User: The target is the HicB-like antitoxin of toxin-antitoxin system domain-containing protein.

Target sequence: MPHYLIEIFWSDEDDGYIATVPDLPGCSAWGKTQTEAAREIEPAMTAWIDACRKSGDPIPNPSTQARQAA

Starting minibinder: MSEEEEKAEIFSNLLKSLIPEEPERAKEVAEKWKKKLKGEELEEAIILLLKIAKSGDREKRREVLEKLAEAESAEEVIKALEEIVEEIKKEAAQ

Predicted structure:
């Protein structure tokens, strides 16, 4: 599993936290807490990557503009 | 785990990822179809779901859930997914 950036943010529309993976379009998860959203994004990432393998699509590399620890 | 079981797990997790805000409904729809889609149909469904996911179109992703909840056969599932992908292609070409 490449080391992808994961973004977690509050969504008023969805009444919860959304986790997204910018380098994997459409890979997302929801949780009532940030911790739950982070847990749920892992199987979503695995499924997205495995679907690429079945379709013959290239697996995206992580973005070169990774953030630094604060 | 057999190849068919691996495909079913990919299908289930990809579908749940498409509409993450409705996890219980997505789970129910995934359970309905993961055992009824077999062989090439299951693989085709996975490929079509990935195309829909990559579009970033939230309304098309919600349409997937509605159409698959209402579908009565594997043929209807594949046709619905193909139509959604075609709609995405038409909108991208405009």
């Amino acid at each position: 599993m490449p080391h992808y950036l994961i973004e977690i943010f509050w969504s008023d529309e969805d009444d919860g936290y959304i986790a997204t993976v910018p380098d994997l379009p459409g890979c997302s998860a929801w949780g009532k807490t940030q911790t739950e959203a982070a847990r749920e994004i892992e199987p979503a990432m695995t499924a997205w990557i495995d679907a690429c393998r079945k379709s013959g699509d290239p697996i995206p590399n992580p973005s070169t503009q990774a953030r630094q620890a604060a | 785990m057999s190849e068919e079981e691996e495909k079913a797990e990919i299908f289930s997790n990809l579908l749940k990822s498409l509409i993450p805000e409705e996890p219980e409904r997505a789970k129910e729809v995934a359970e309905k179809w993961k055992k009824k889609l077999k062989g090439e149909e299951l693989e085709e469904a996975i490929i079509l779901l990935l195309k829909i996911a990559k579009s970033g179109d939230r309304e098309k992703r919600r349409e997937v859930l509605e159409k698959l909840a209402e579908a009565e056969s594997a043929e209807e599932v594949i046709k619905a997914l193909e139509e959604i992908v075609e709609e995405i292609k038409k909108e991208a070409a405009q």

All structures and effects on binding discussed here are computed predictions, not measurements.

The first round is R58Y, in the binder's fourth helix, where the arginine forms salt bridges with the target's E13 and D14. What happens?

Advisor: Predicted binding is about the same, so the starting design remains the parent. The tyrosine finds no steady partner, while the binder's L14 gains contact with target A47 and its S17 loses target A44. The salt bridges appear dispensable, perhaps because water competes for those charges.

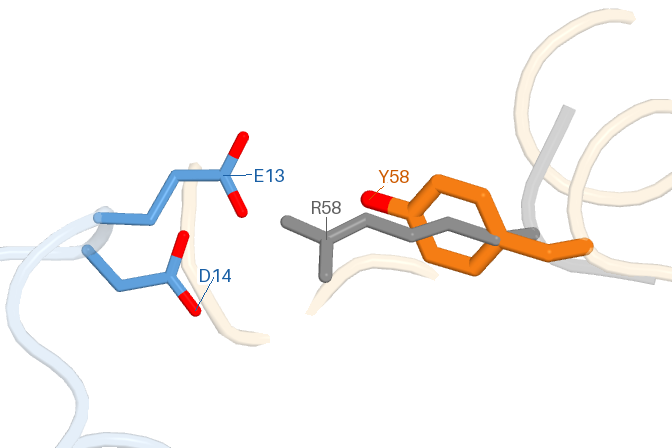
R58Y near target E13 and D14, with the old side chain in gray, the new one in orange and target residues in blue. Here and below, any dashes link polar atoms that lie close in one sampled model; the description keeps to bonds found in a majority of the models.

User: In the binder's first helix, I10 rests against target D50 and A51. What does I10L do?

Advisor: The modelled interface deteriorates. Leucine keeps those neighbors and reaches target A47 and K54 as well, but the binder's L14 loses target W48. Its different branching may shift the helix enough to spoil that hydrophobic contact.

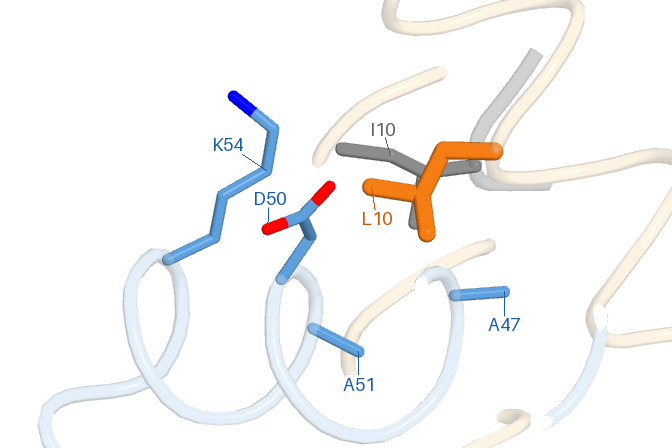
I10L with target A47, D50, A51 and K54.

User: L50, in the binder's third helix, sits against target W48, A51 and C52. How does L50K fare?

Advisor: Predicted binding is far weaker, and the binder no longer has a reliable placement on the target. The likely cause is the cost of burying a charge in a nonpolar patch.

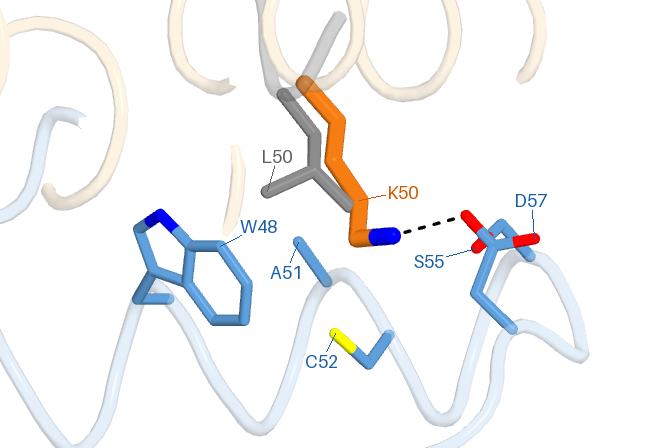
L50K with target W48, A51, C52, S55 and D57.

User: What about P23K? That proline, in the binder's second helix, touches target W30.

Advisor: The modelled interface improves, and this design becomes the parent. Lysine keeps the W30 contact and adds a salt bridge with target E36. It probably suits the site because its hydrocarbon stem can lie on the ring while its charged tip reaches the acid.

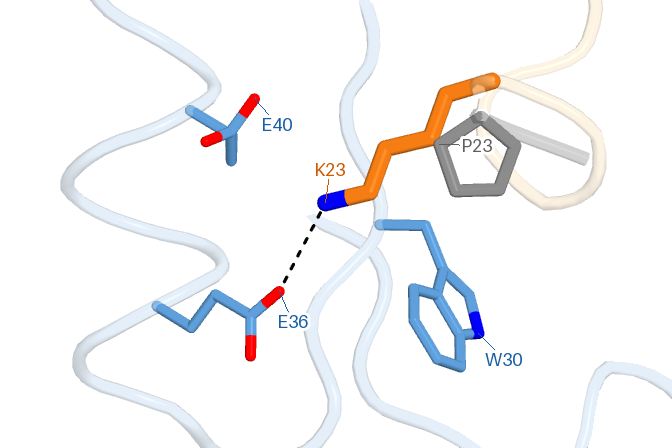
P23K with target W30, E36 and E40.

User: Back at the binder's L50, on target W48, A51 and C52, what comes of L50Y?

Advisor: Predicted binding is stronger, so Y50 joins K23 in the parent. Tyrosine covers the same patch, extends to target S55 and D57, and hydrogen-bonds to D57. The binder's I46 gains target K54, although its K7 and I10 give up some packing. The ring seems to satisfy the nonpolar patch while the hydroxyl serves its polar rim.

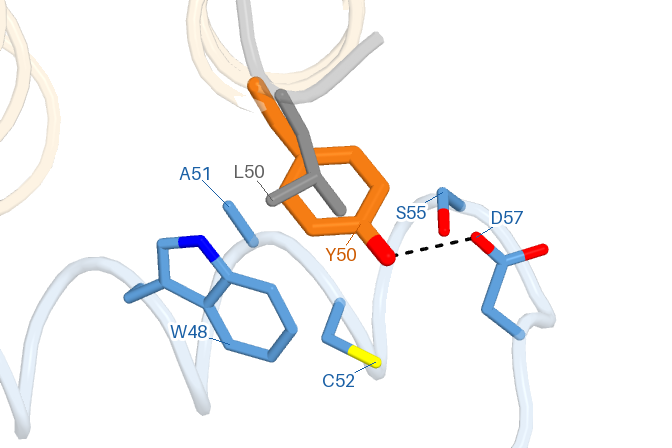
L50Y with target W48, A51, C52, S55 and D57.

User: One turn along that helix, the binder's A53 touches G26 in a target loop. What does A53Y give?

Advisor: The modelled interface deteriorates sharply. The ring reaches target G26, C27 and W48, and the binder's K23 gains a salt bridge with target E40, but binder S17 loses its hydrogen bonds to target S28. The added bulk may wedge the binder away from that strand.

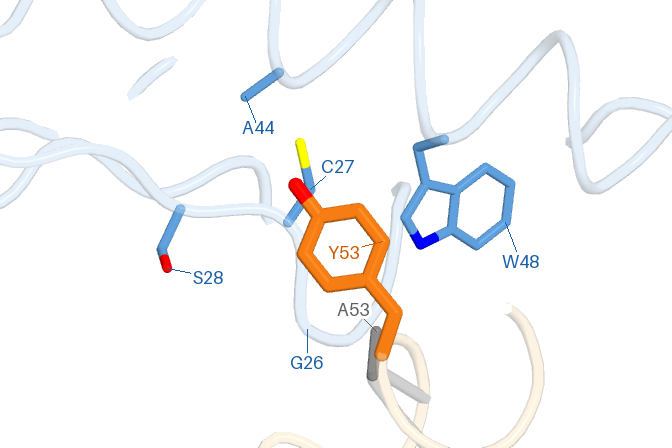
A53Y with target G26, C27, S28, A44 and W48.

User: K7, in the binder's first helix, only grazes target K54. Does K7Q matter?

Advisor: Predicted binding hardly changes, and the parent keeps K7. Glutamine hydrogen-bonds to target K54, but a bond between flexible side chains at the edge of the interface is probably worth little.

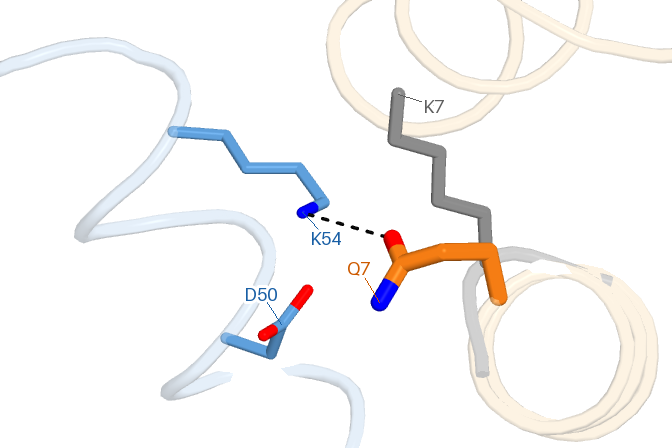
K7Q with target D50 and K54.

User: The binder's loop residue E21 lies against target D14, acid beside acid. What about E21N?

Advisor: The modelled interface holds level, so the substitution is not kept. Asparagine hydrogen-bonds to D14 and touches target W30, and binder R61 gains a hydrogen bond to the backbone of target G26. Removing the like charge is apparently not enough to help.

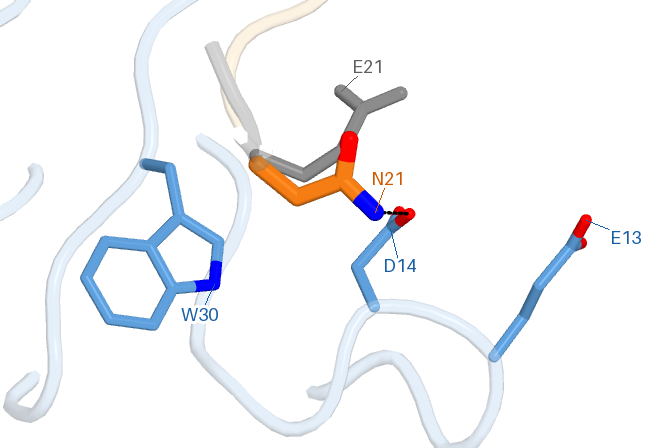
E21N with target E13, D14 and W30.

User: S17, in the binder's first helix, hydrogen-bonds to target S28 through both backbone and side chain. What does S17A do?

Advisor: It leaves predicted binding essentially unchanged, and the parent stays. Alanine loses the side-chain bond, keeps the one from its own backbone and nestles against target A44. The hydroxyl seems optional, or the new packing compensates.

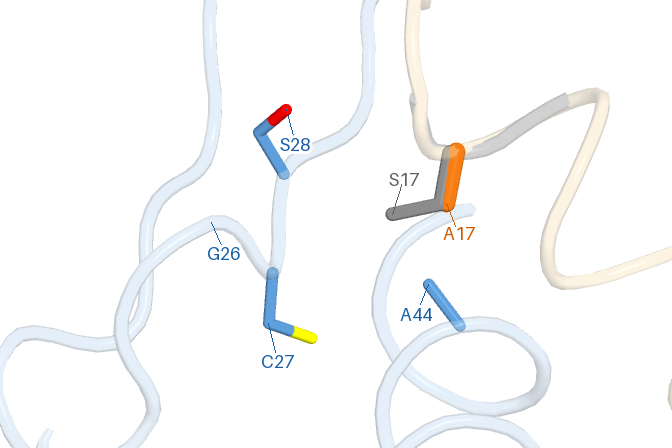
S17A with target G26, C27, S28 and A44.

User: In the binder's third helix, I47 leans on target K54 and S55. How does I47M turn out?

Advisor: Predicted binding is much weaker. Methionine touches the same residues, yet the binder's E43 and I46 both lose target K54. The compact, branched isoleucine may seat this helix in a way that a flexible chain cannot.

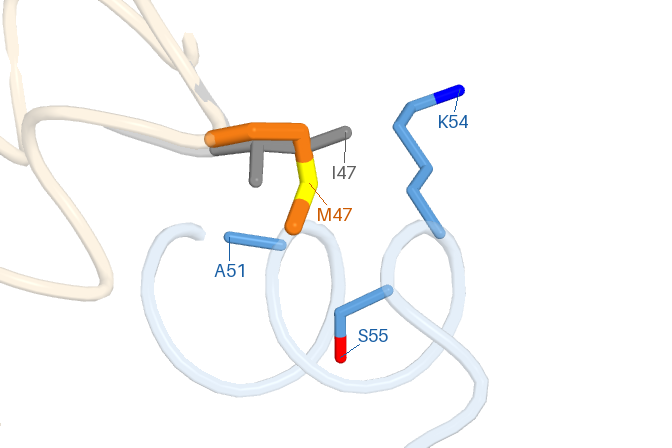
I47M with target A51, K54 and S55.

User: The binder's K23 now lies on target W30, hydrogen-bonds to its backbone and pairs with target E36. What about K23Y?

Advisor: The modelled interface deteriorates. Tyrosine merely brushes target W30 and E40, with neither the salt bridge nor the hydrogen bond. Binder P20 also loses target S28, and binder K54 loses target W48. This supports the idea that lysine's reach and charge matter here.

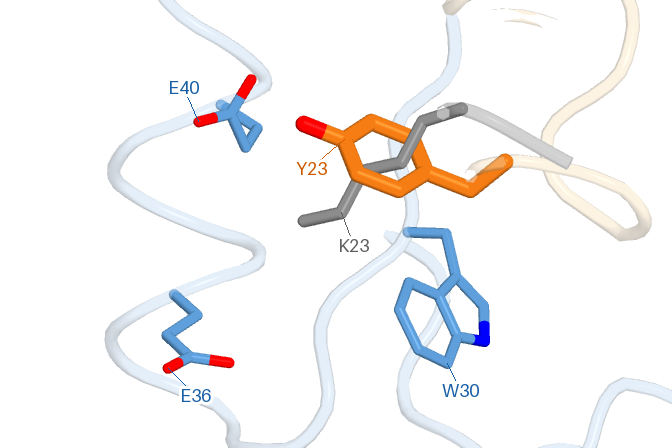
K23Y with target W30, E36 and E40.

User: What does R58P do to the binder, whose arginine still pairs with target E13 and D14?

Advisor: Predicted binding is weaker, and proline makes no lasting target contact. Tyrosine gave up the same salt bridges without penalty in an earlier parent, so proline's disturbance of the helix backbone is the likelier cause.

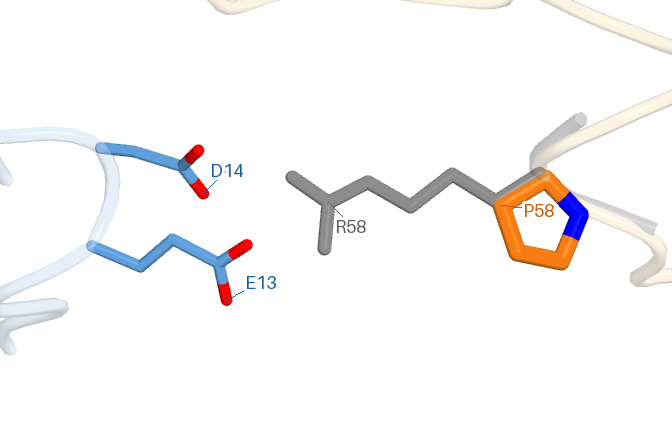
R58P with target E13 and D14.

User: R61, also in the binder's fourth helix, just skims target G26. And R61L?

Advisor: The modelled interface deteriorates. Leucine stays off the target, and the binder loses the hydrogen bond from S17 to the target S28 backbone, the A53 contact with target G26 and the R58 salt bridge with target E13. The arginine may help position its neighbors indirectly.

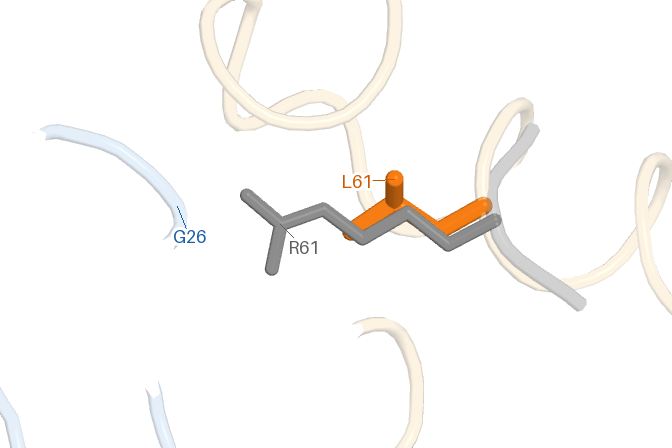
R61L with target G26.

User: Returning to the binder's I47, against target K54 and S55, what follows from I47Y?

Advisor: A large drop in predicted binding. Tyrosine retains only S55. Binder S17 gains a hydrogen bond to target G26, but binder E43 loses target K54, and binder K23 loses its polar links to target W30 and E36. Together with methionine, this suggests that longer side chains here displace the binder.

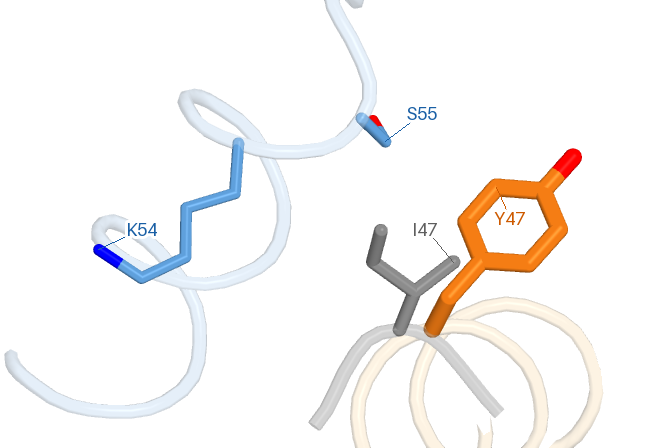
I47Y with target K54 and S55.

User: K16, in the binder's first helix, has no steady target partner. What does K16R bring?

Advisor: No real change in predicted binding, so it is not carried forward. Arginine forms a salt bridge with target E40, but exposure to water may leave little net gain.

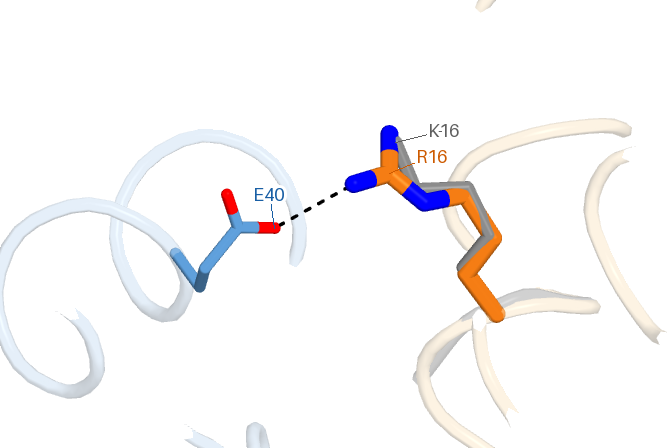
K16R with target E40.

User: The binder's E21 still sits against the like-charged target D14. How does E21G fare?

Advisor: Predicted binding is stronger, making this the new parent. Glycine barely meets target D14 and W30, but binder P20 gains target I18, and binder S17 hydrogen-bonds to the backbone of target G26. Some contacts go, including binder A53 with target G26 and binder K54 with target W48. Since asparagine also removed the charge without benefit, glycine's small size or backbone freedom probably helps the loop settle.

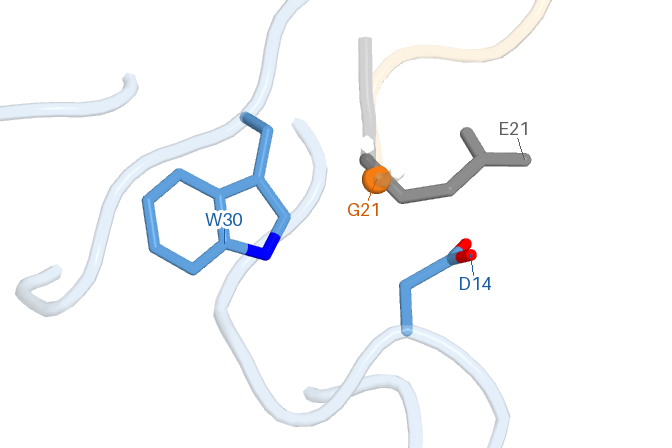
E21G with target D14 and W30.

User: L18, in the binder's first helix, makes no steady contact with the target. What about L18M?

Advisor: The modelled interface deteriorates. Methionine does not engage the target either, so the contacts offer no explanation. Packing within the binder may be involved.

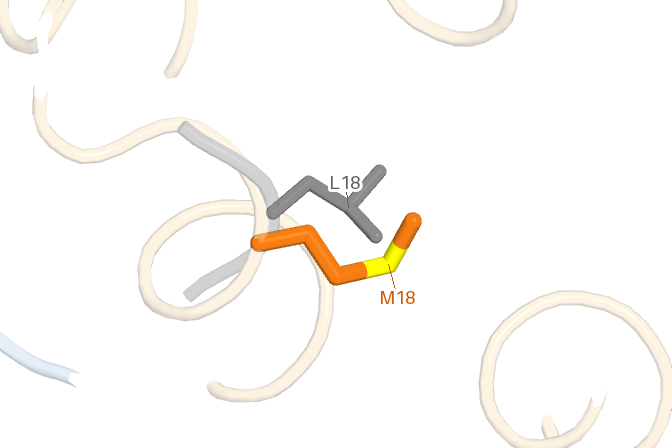
L18M, with no target residue close enough to be drawn.

User: Which design is best overall, and what does this target want from a binder?

Advisor: The best carries P23K, L50Y and E21G. Its predicted binding is far stronger than the starting design's, and its interface is modelled with confidence.

Final sequence: MSEEEEKAEIFSNLLKSLIPGEKERAKEVAEKWKKKLKGEELEEAIILLYKIAKSGDREKRREVLEKLAEAESAEEVIKALEEIVEEIKKEAAQ

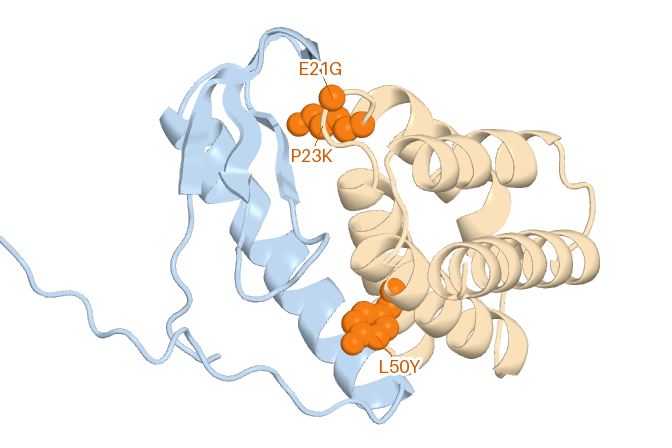
The final complex, with the target in pale blue, the binder in pale orange and side chains that differ from the start as orange spheres.

The predictions favor a binder that holds two regions. On the target helix bearing W48, A51 and C52, they favor a hydrophobic side chain at binder position 50, best of those tried a tyrosine that also reaches target D57. Isoleucine is preferred at binder positions 10 and 47, on the same target helix.

Along the target strand from S28 to W30, they favor a small residue at binder position 17 whose backbone bonds to S28, with binder P20 lying on the strand and glycine following it. Binder position 23 does best with a long, positive side chain that spans target W30 and E36.

They argue against lysine at binder position 50, bulk at 53, longer side chains at 47 and proline at 58. Binder L18 and R61 are best retained despite making little or no target contact. Extra polar contacts at the rim bring little predicted gain, and a new contact is a poor trade when it unseats existing ones.